Researcher: A tryptophan juts from a helix of our target, a post-transcriptional regulator from Paenibacillus, with lysines on one side and a tyrosine on the other. The target sequence is: MAFLPMYQRLAELWTVMQRRQLTDNEKTEMDQCLKLNAKLCWDMAYLENISLMASITADVEWQHEICQEIESLQLGQDKKPGR

The starting binder is this antibody Fv: VH: QVQLPESGPRLVKPSETLSLTCSVSGESITSDGYIWTWIRQHPGKGLEWIGNIDFFLDIYYSPSLKTRLTISIDTSKNQFYLRLNSATAADTAVYYCARLIYDPYIILSGPTGLDVWGQGTTVTVSS VL: DIVMTQSPLSLPVTPGEPASISCRSSQSLLSGGGISNLDWYLQKPGQSPQLLIYLRPFRASGVPDRFSGSGSGTYFTLKISRVEAEDVGVYYCMQSSPYSSTFGQGTKVEIK

In silico complex, binder last:
């Protein structure tokens, strides 16, 4: 998954929280990881629901385009955080 | 019924800051799934996107304006704002605020897109 | 940054005849760092723009069925099957996402 480093960092920060309070920088980093995860989940849900909308049309090319992008997001190859 | 009146000075002198307010009525500016947008239209020209405030409160700017542009929000007043520093005559335009619907769950029942627009306010940058 | 290019920029029409407007994006709207919708807007003379077509083929509420949208990849089309006098104005395609939006240049439709 494209967000494996994000999950690793979340696990590290959560483990630190069990022993001490996070620093302000660590809190900011945790917020960024959580936000990135929320945006990724939102993008996946959006694509899945666009796929449902497209399925009621006869536009097979559009349906293929969505399917390819869902696969790409799951693999993390073309969907970079940065926007 | 949602309305987005724009307000602010209609005449701005060159080099001064262009400042506009969008007042959101009929719903909370913090409602889920809405993105708050500024758009302008130069005299006799097409529409130009200026920037967005997403529902994470992240702000995104048009690259051409980014260095002079500040967009902000005051949730307690149900308003969002546009500030464009160092105004020039090239900033003379009609300025619109608008609501962008970008929500995976609303998409199944539609609509999405810029579904509510303000009436627009003309700002002239001139001495 | 995604550039949207409309054609034609001026479209004089006779009432009752069909009209077609195209819009081309500089890149795919489903890749390249964001998921962008493709919408169409109509700005009637002296009015704010209004949503006409959203998410490629879907008509906004109250939009007559003579309007249809289509397209995929980087090429999109708005068609009016039979133009009426009330359809005059400037039509814009737009790609939109939380991160950026880009309008086409606009197509001015007017009665000849």
């Amino acid at each position: 998954m494209a967000f494996l480093p994000m999950y690793q960092r979340l696990a590290e920060l959560w483990t630190v929280m069990q022993r001490r309070q996070l620093t302000d920088n660590e809190k900011t980093e945790m917020d960024q990881c959580l936000k990135l995860n929320a945006k990724l989940c939102w993008d996946m849900a959006y694509l899945e629901n666009i796929s449902l909308m497209a399925s009621i049309t006869a536009d097979v090319e559009w349906q293929h385009e969505i399917c390819q992008e869902i696969e790409s997001l799951q693999l993390g190859q073309d969907k970079k955080p940065g926007r | 019924q949602v309305q987005l009146p724009e307000s602010g000075p209609r005449l701005v002198k060159p080099s001064e800051t262009l400042s506009l307010t969008c007042s959101v009525s009929g719903e909370s500016i913090t409602s889920d799934g809405y993105i708050w947008t500024w758009i302008r239209q130069h005299p006799g020209k097409g529409l130009e996107w200026i920037g967005n405030i997403d529902f994470f409160l992240d702000i995104y700017y048009s690259p051409s304006l980014k260095t002079r542009l500040t967009i902000s929000i005051d949730t307690s007043k149900n308003q969002f704002y546009l500030r464009l520093n160092s105004a020039t005559a090239a900033d003379t335009a009609v300025y619109y605020c608008a609501r962008l619907i970008y929500d995976p769950y609303i998409i199944l029942s539609g609509p999405t897109g810029l579904d509510v627009w303000g009436q627009g306010t003309t700002v002239t940058v001139s001495s | 940054d995604i550039v949207m290019t409309q054609s034609p920029l001026s479209l004089p029409v006779t009432p009752g005849e069909p009209a077609s407007i195209s819009c081309r994006s500089s890149q795919s709207l489903l890749s390249g760092g964001g998921i962008s919708n493709l919408d169409w807007y109509l700005q009637k003379p002296g009015q704010s723009p209004q949503l006409l077509i959203y998410l490629r083929p879907f008509r906004a509420s109250g939009v007559p069925d003579r309007f249809s949208g289509s397209g995929s990849g980087t090429y999109f089309t708005l068609k009016i099957s039979r133009v009426e006098a009330e359809d005059v104005g400037v039509y814009y395609c737009m790609q939109s996402s939380p991160y950026s939006s880009t309008f086409g240049q606009g197509t001015k439709v007017e009665i000849k």

How do they meet?

Modeller: Every structure and every effect on binding here is a prediction, and none is measured. Numbering runs sequentially along each chain. Binder residues are marked heavy or light, and the rest are the target's. The heavy chain surrounds that tryptophan, Trp42, and reaches Lys35 and Lys39. Both chains meet at Tyr46, and the light chain covers Met53, Trp62 and the glutamates beyond.

Researcher: With that as the baseline, what about tryptophan in place of heavy Asp58, together with asparagine in place of heavy Leu108?

Modeller: Asp58 forms salt bridges with Lys35 and Lys39, while Leu108 rests against Asn49, Leu52 and Met53. The pair is predicted to impair binding. No reliable pose emerges, and either the lost charge or the lost hydrophobic surface could be responsible.

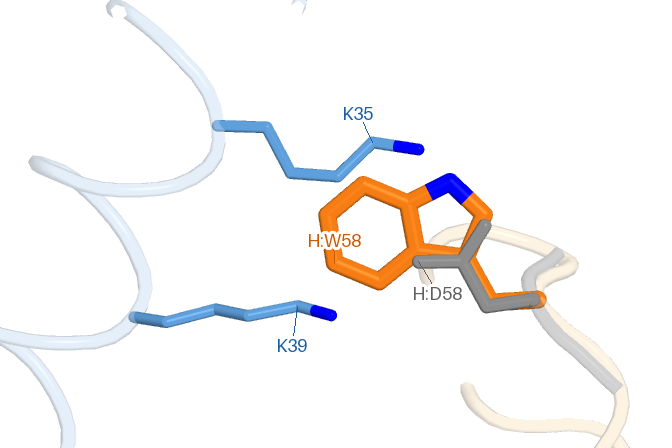
Tryptophan in place of heavy Asp58, overlaid on the baseline pose near Lys35 and Lys39, with the old side chain gray, the new one orange and target residues blue. The close-ups each come from a single predicted structure, whose polar contacts are dashed; a bond that most other predictions lack is treated as absent in the text.

Researcher: And histidine in place of light Ser31?

Modeller: That serine only grazes Glu69 and Lys79. Predicted binding stays about the same. Histidine also just brushes Glu69, probably too lightly to matter, and the hydrogen bond from light Ser28 to Glu65 disappears.

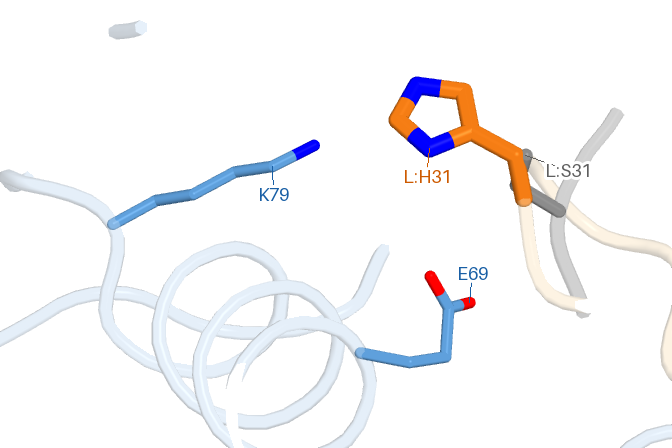
Histidine in place of light Ser31, with Glu69 and Lys79.

Researcher: Suppose we have leucine in place of heavy Tyr60 and asparagine in place of light Ser31.

Modeller: Tyr60 hydrogen-bonds to Lys39, and Ser31 sits at the fringe. Together these mutations are predicted to impair binding severely, and the complex cannot be placed with confidence. Leucine cannot make that hydrogen bond, but this variant does not separate the two effects.

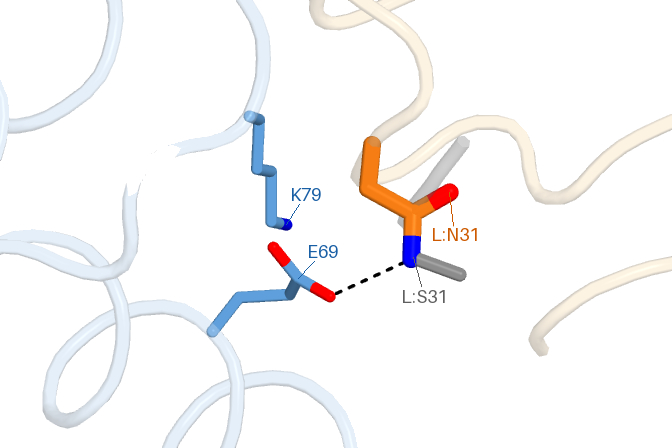
Asparagine in place of light Ser31, with Glu69 and Lys79.

Researcher: What does isoleucine in place of light Phe58 do?

Modeller: The phenylalanine, in CDR-L2, lies against Met53 and Trp62. Replacing it is predicted to impair binding, and leaves the pose uncertain. Isoleucine is hydrophobic too, so the broad, flat ring may be what suits this patch.

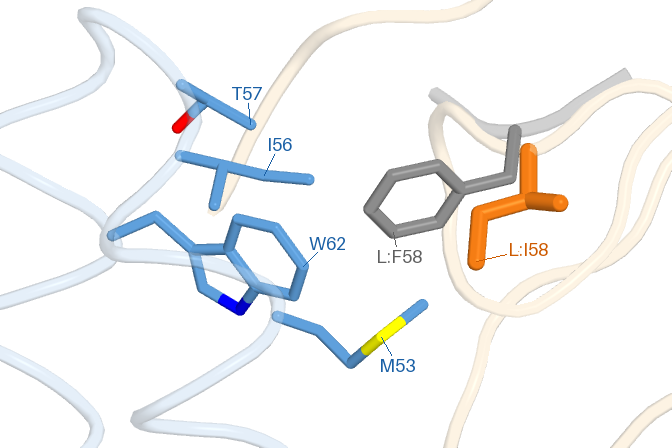
Isoleucine in place of light Phe58, overlaid on the baseline pose with Met53, Ile56, Thr57 and Trp62.

Researcher: How about glycine in place of light Leu55?

Modeller: Leu55 nestles among Ile50, Met53 and Trp62. Glycine is predicted to impair binding, with no dependable pose. Removing the side chain probably leaves a gap in the hydrophobic contact, and may loosen the loop.

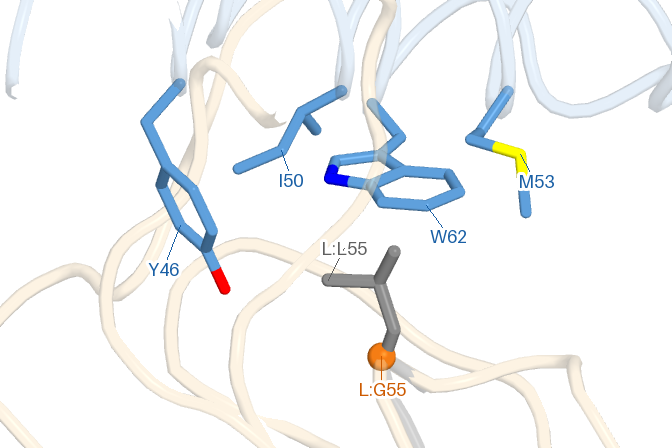
Glycine in place of light Leu55, overlaid on the baseline pose with Tyr46, Ile50, Met53 and Trp62.

Researcher: And lysine in place of light Ser31?

Modeller: The serine is again only skimming Glu69 and Lys79. This is predicted to leave binding essentially unchanged. Despite its positive charge, the lysine makes only glancing contact with Glu69, and the light Ser28 bond is lost. An exposed, flexible side chain may gain little from an opposite charge nearby.

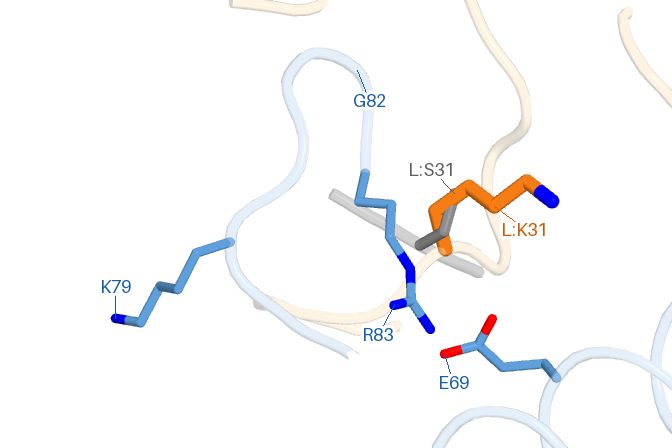
Lysine in place of light Ser31, with Glu69, Lys79, Gly82 and Arg83.

Researcher: Take glutamine in place of heavy Asp58, with tyrosine in place of light Ile35.

Modeller: Asp58 pairs with the lysines, and Ile35 fits against Asp43, Tyr46 and Leu47. The combination is predicted to impair binding sharply, and yields no trustworthy pose. Glutamine lacks the charge and tyrosine may crowd the helix, though neither can be blamed alone.

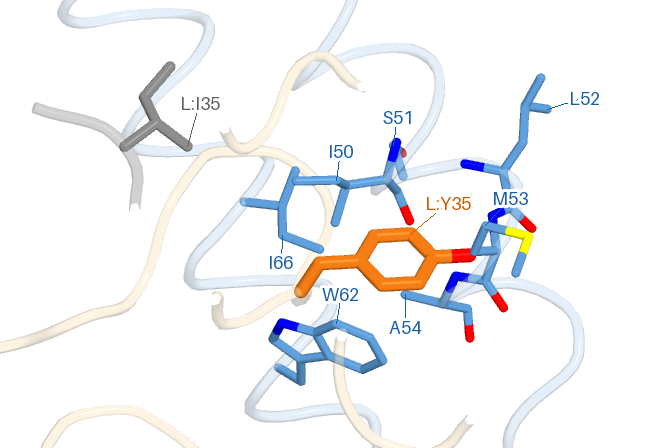
Tyrosine in place of light Ile35, overlaid on the baseline pose with Ile50, Ser51, Leu52, Met53, Ala54, Trp62 and Ile66.

Researcher: What about methionine in place of heavy Leu108?

Modeller: Leucine there touches Asn49, Leu52 and Met53 from CDR-H3. The prediction shows no real change in binding. Methionine reaches the same residues, which suggests another hydrophobic side chain of similar size serves equally well.

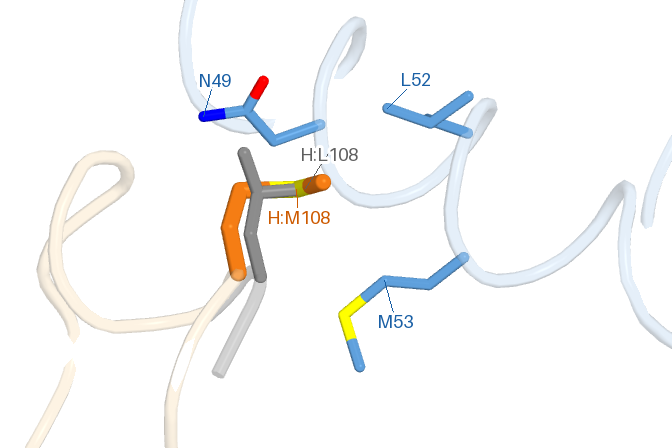
Methionine in place of heavy Leu108, with Asn49, Leu52 and Met53.

Researcher: And tyrosine in place of light Ser100?

Modeller: This CDR-L3 serine has no stable contact with the target. Binding is predicted to hold roughly level. The tyrosine finds no lasting partner either. Elsewhere, heavy Asp54 gains a salt bridge to Lys39 and light Tyr99 a hydrogen bond to Asp43, while light Ser28 leaves Glu65 and light Ser72 leaves Trp62. Those shifts may cancel out.

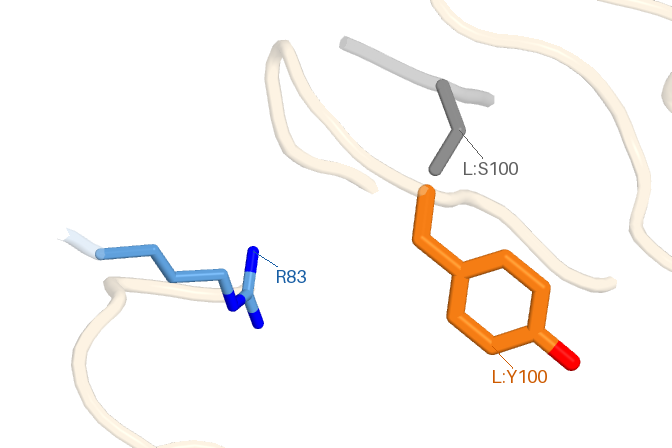
Tyrosine in place of light Ser100, with Arg83.

Researcher: How does isoleucine in place of heavy Tyr102 fare, alongside leucine in place of light Phe58?

Modeller: Tyr102 leans on Tyr46, and Phe58 on Met53 and Trp62. The double mutation is predicted to impair binding, and its pose is unresolved. Both positions lose a ring beside a target aromatic. That fits the earlier result at light Phe58, but the share due to Tyr102 is unknown.

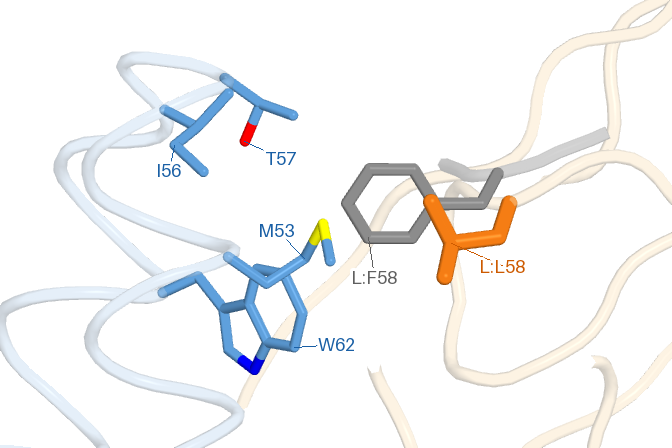
Leucine in place of light Phe58, with Met53, Ile56, Thr57 and Trp62.

Researcher: What happens with valine in place of light Leu30?

Modeller: Leu30 lies along Glu65, Ile66 and Glu69. Valine makes little difference to predicted binding. It keeps the glutamates but falls short of Ile66, and the contacts of light Ser28 with Glu65 and light Ser72 with Trp62 drop out. This edge seems to tolerate a shorter side chain.

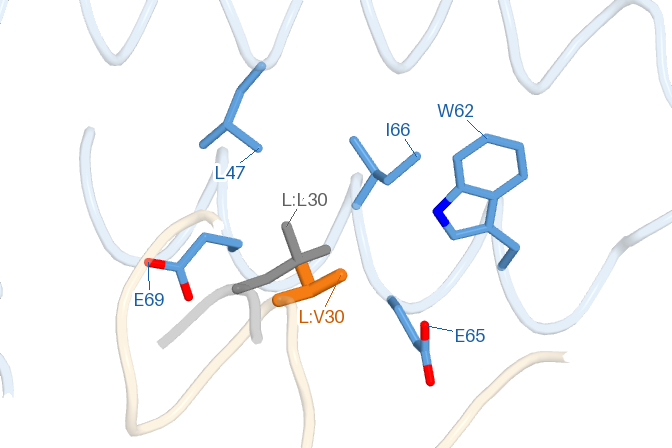
Valine in place of light Leu30, with Leu47, Trp62, Glu65, Ile66 and Glu69.

Researcher: And arginine in place of light Phe58?

Modeller: This takes the ring off Met53 and Trp62. It is predicted to impair binding, again without a convincing pose. Since both a hydrophobic and a charged substitute fall short, the likeliest common cause is the loss of aromatic packing.

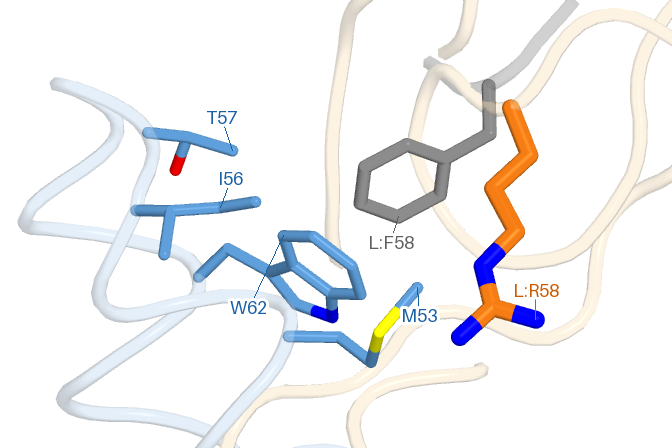
Arginine in place of light Phe58, overlaid on the baseline pose with Met53, Ile56, Thr57 and Trp62.

Researcher: What of aspartate in place of heavy Tyr60?

Modeller: The tyrosine supplies a hydrogen bond to Lys39. With aspartate, binding is predicted to be much as before. It gives up that bond and merely brushes Arg83, and the light Ser28 bond goes too. So losing the Lys39 bond probably cannot by itself explain the earlier variant with leucine here. A polar side chain may suit these charged surroundings better, though that variant also altered light Ser31.

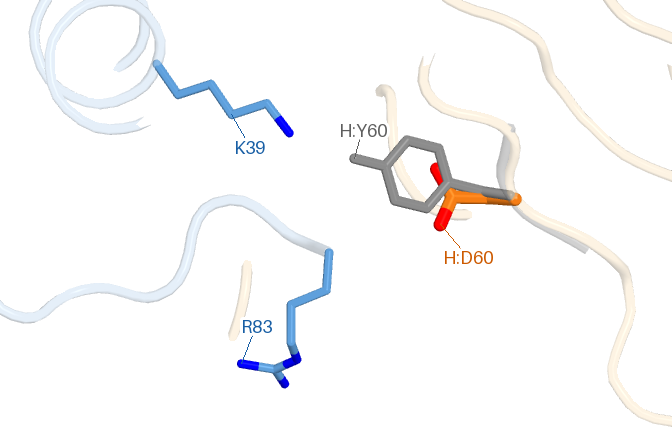
Aspartate in place of heavy Tyr60, with Lys39 and Arg83.

Researcher: And aspartate in place of light Asn37?

Modeller: Asn37, in CDR-L1, both hydrogen-bonds to Tyr46 and presses against it. This mutation is predicted to improve binding, and the variant becomes the baseline. Aspartate keeps both interactions, and its carboxylate may accept a stronger hydrogen bond from the tyrosine hydroxyl. Heavy Asp32 and heavy Tyr102 also settle against Trp42, and Tyr102 gains a hydrogen bond to Asp43, which could contribute. The light Ser28 bond is lost.

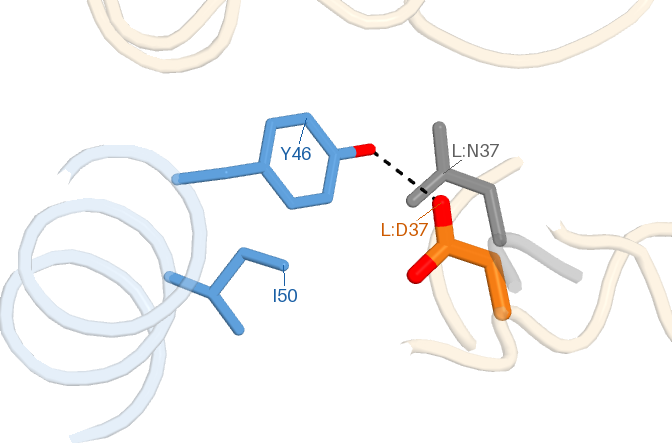
Aspartate in place of light Asn37, with Tyr46 and Ile50.

Researcher: On that baseline, what about leucine in place of heavy Asp32, plus arginine in place of light Gly34?

Modeller: Asp32 now rests on Trp42, and Gly34 hardly reaches Glu69. The pair is predicted to improve binding, so both mutations are kept. Leucine stays on Trp42, plausibly a better partner for the indole ring than a carboxylate. Arginine only grazes Glu69, though its charge may complement that acidic stretch. The credit cannot be divided between them.

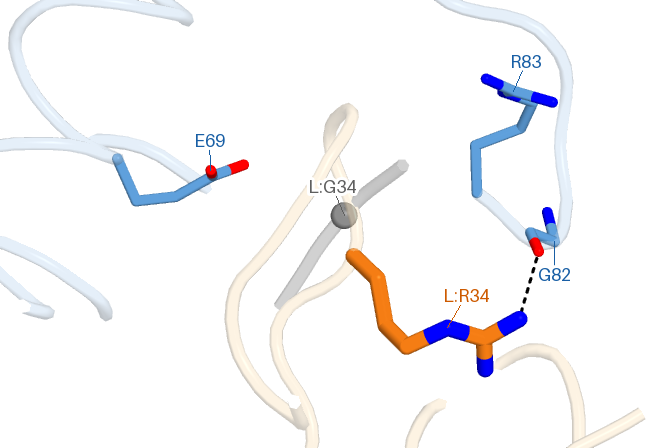
Arginine in place of light Gly34, with Glu69, Gly82 and Arg83.

Researcher: Which design comes out best overall?

Modeller: The one carrying light Asp37, heavy Leu32 and light Arg34. It is predicted to bind far better than the start, with moderate confidence in the interface. Its sequence is: VH: QVQLPESGPRLVKPSETLSLTCSVSGESITSLGYIWTWIRQHPGKGLEWIGNIDFFLDIYYSPSLKTRLTISIDTSKNQFYLRLNSATAADTAVYYCARLIYDPYIILSGPTGLDVWGQGTTVTVSS VL: DIVMTQSPLSLPVTPGEPASISCRSSQSLLSGGRISDLDWYLQKPGQSPQLLIYLRPFRASGVPDRFSGSGSGTYFTLKISRVEAEDVGVYYCMQSSPYSSTFGQGTKVEIK

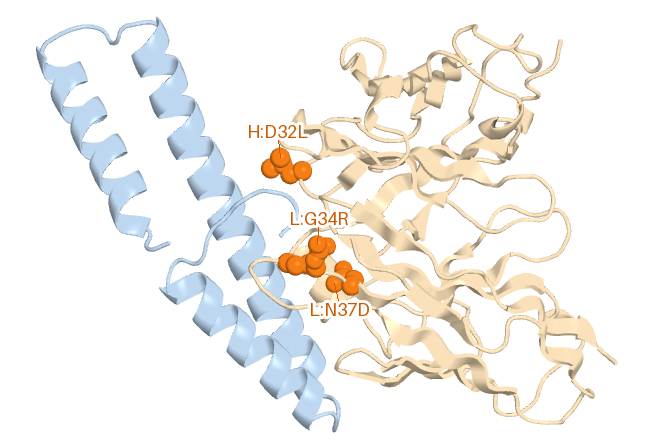
The whole final complex, with the target pale blue, the binder pale orange and the side chains that differ from the start as orange spheres.

Researcher: So what does this target want from a binder?

Modeller: The predictions favor covering its exposed aromatics. The Met53 and Trp62 patch suits a ring at light Phe58 and a hydrophobic side chain at light Leu55. Tyr46 favors an acidic hydrogen-bond acceptor at light position 37, amid packing from heavy Tyr102, heavy Pro104, heavy Ile107 and light Ile35. Trp42 is enclosed by heavy Phe55, Tyr102, Pro104 and Leu32, though that leucine's benefit is seen only together with light Arg34.

Around this core, the modelled charges are complementary, with heavy Asp58 facing Lys35 and Lys39 and light Arg56 facing Glu65. Keeping Asp58 and light Ile35 looks prudent, although they change only in double mutations. Light positions 30, 31 and 100 and heavy positions 60 and 108 tolerate the single substitutions tried, without predicted gain, and the light Ser28 bond appears dispensable. Above all, the predictions argue against removing the ring at light Phe58 or stripping the side chain from light Leu55.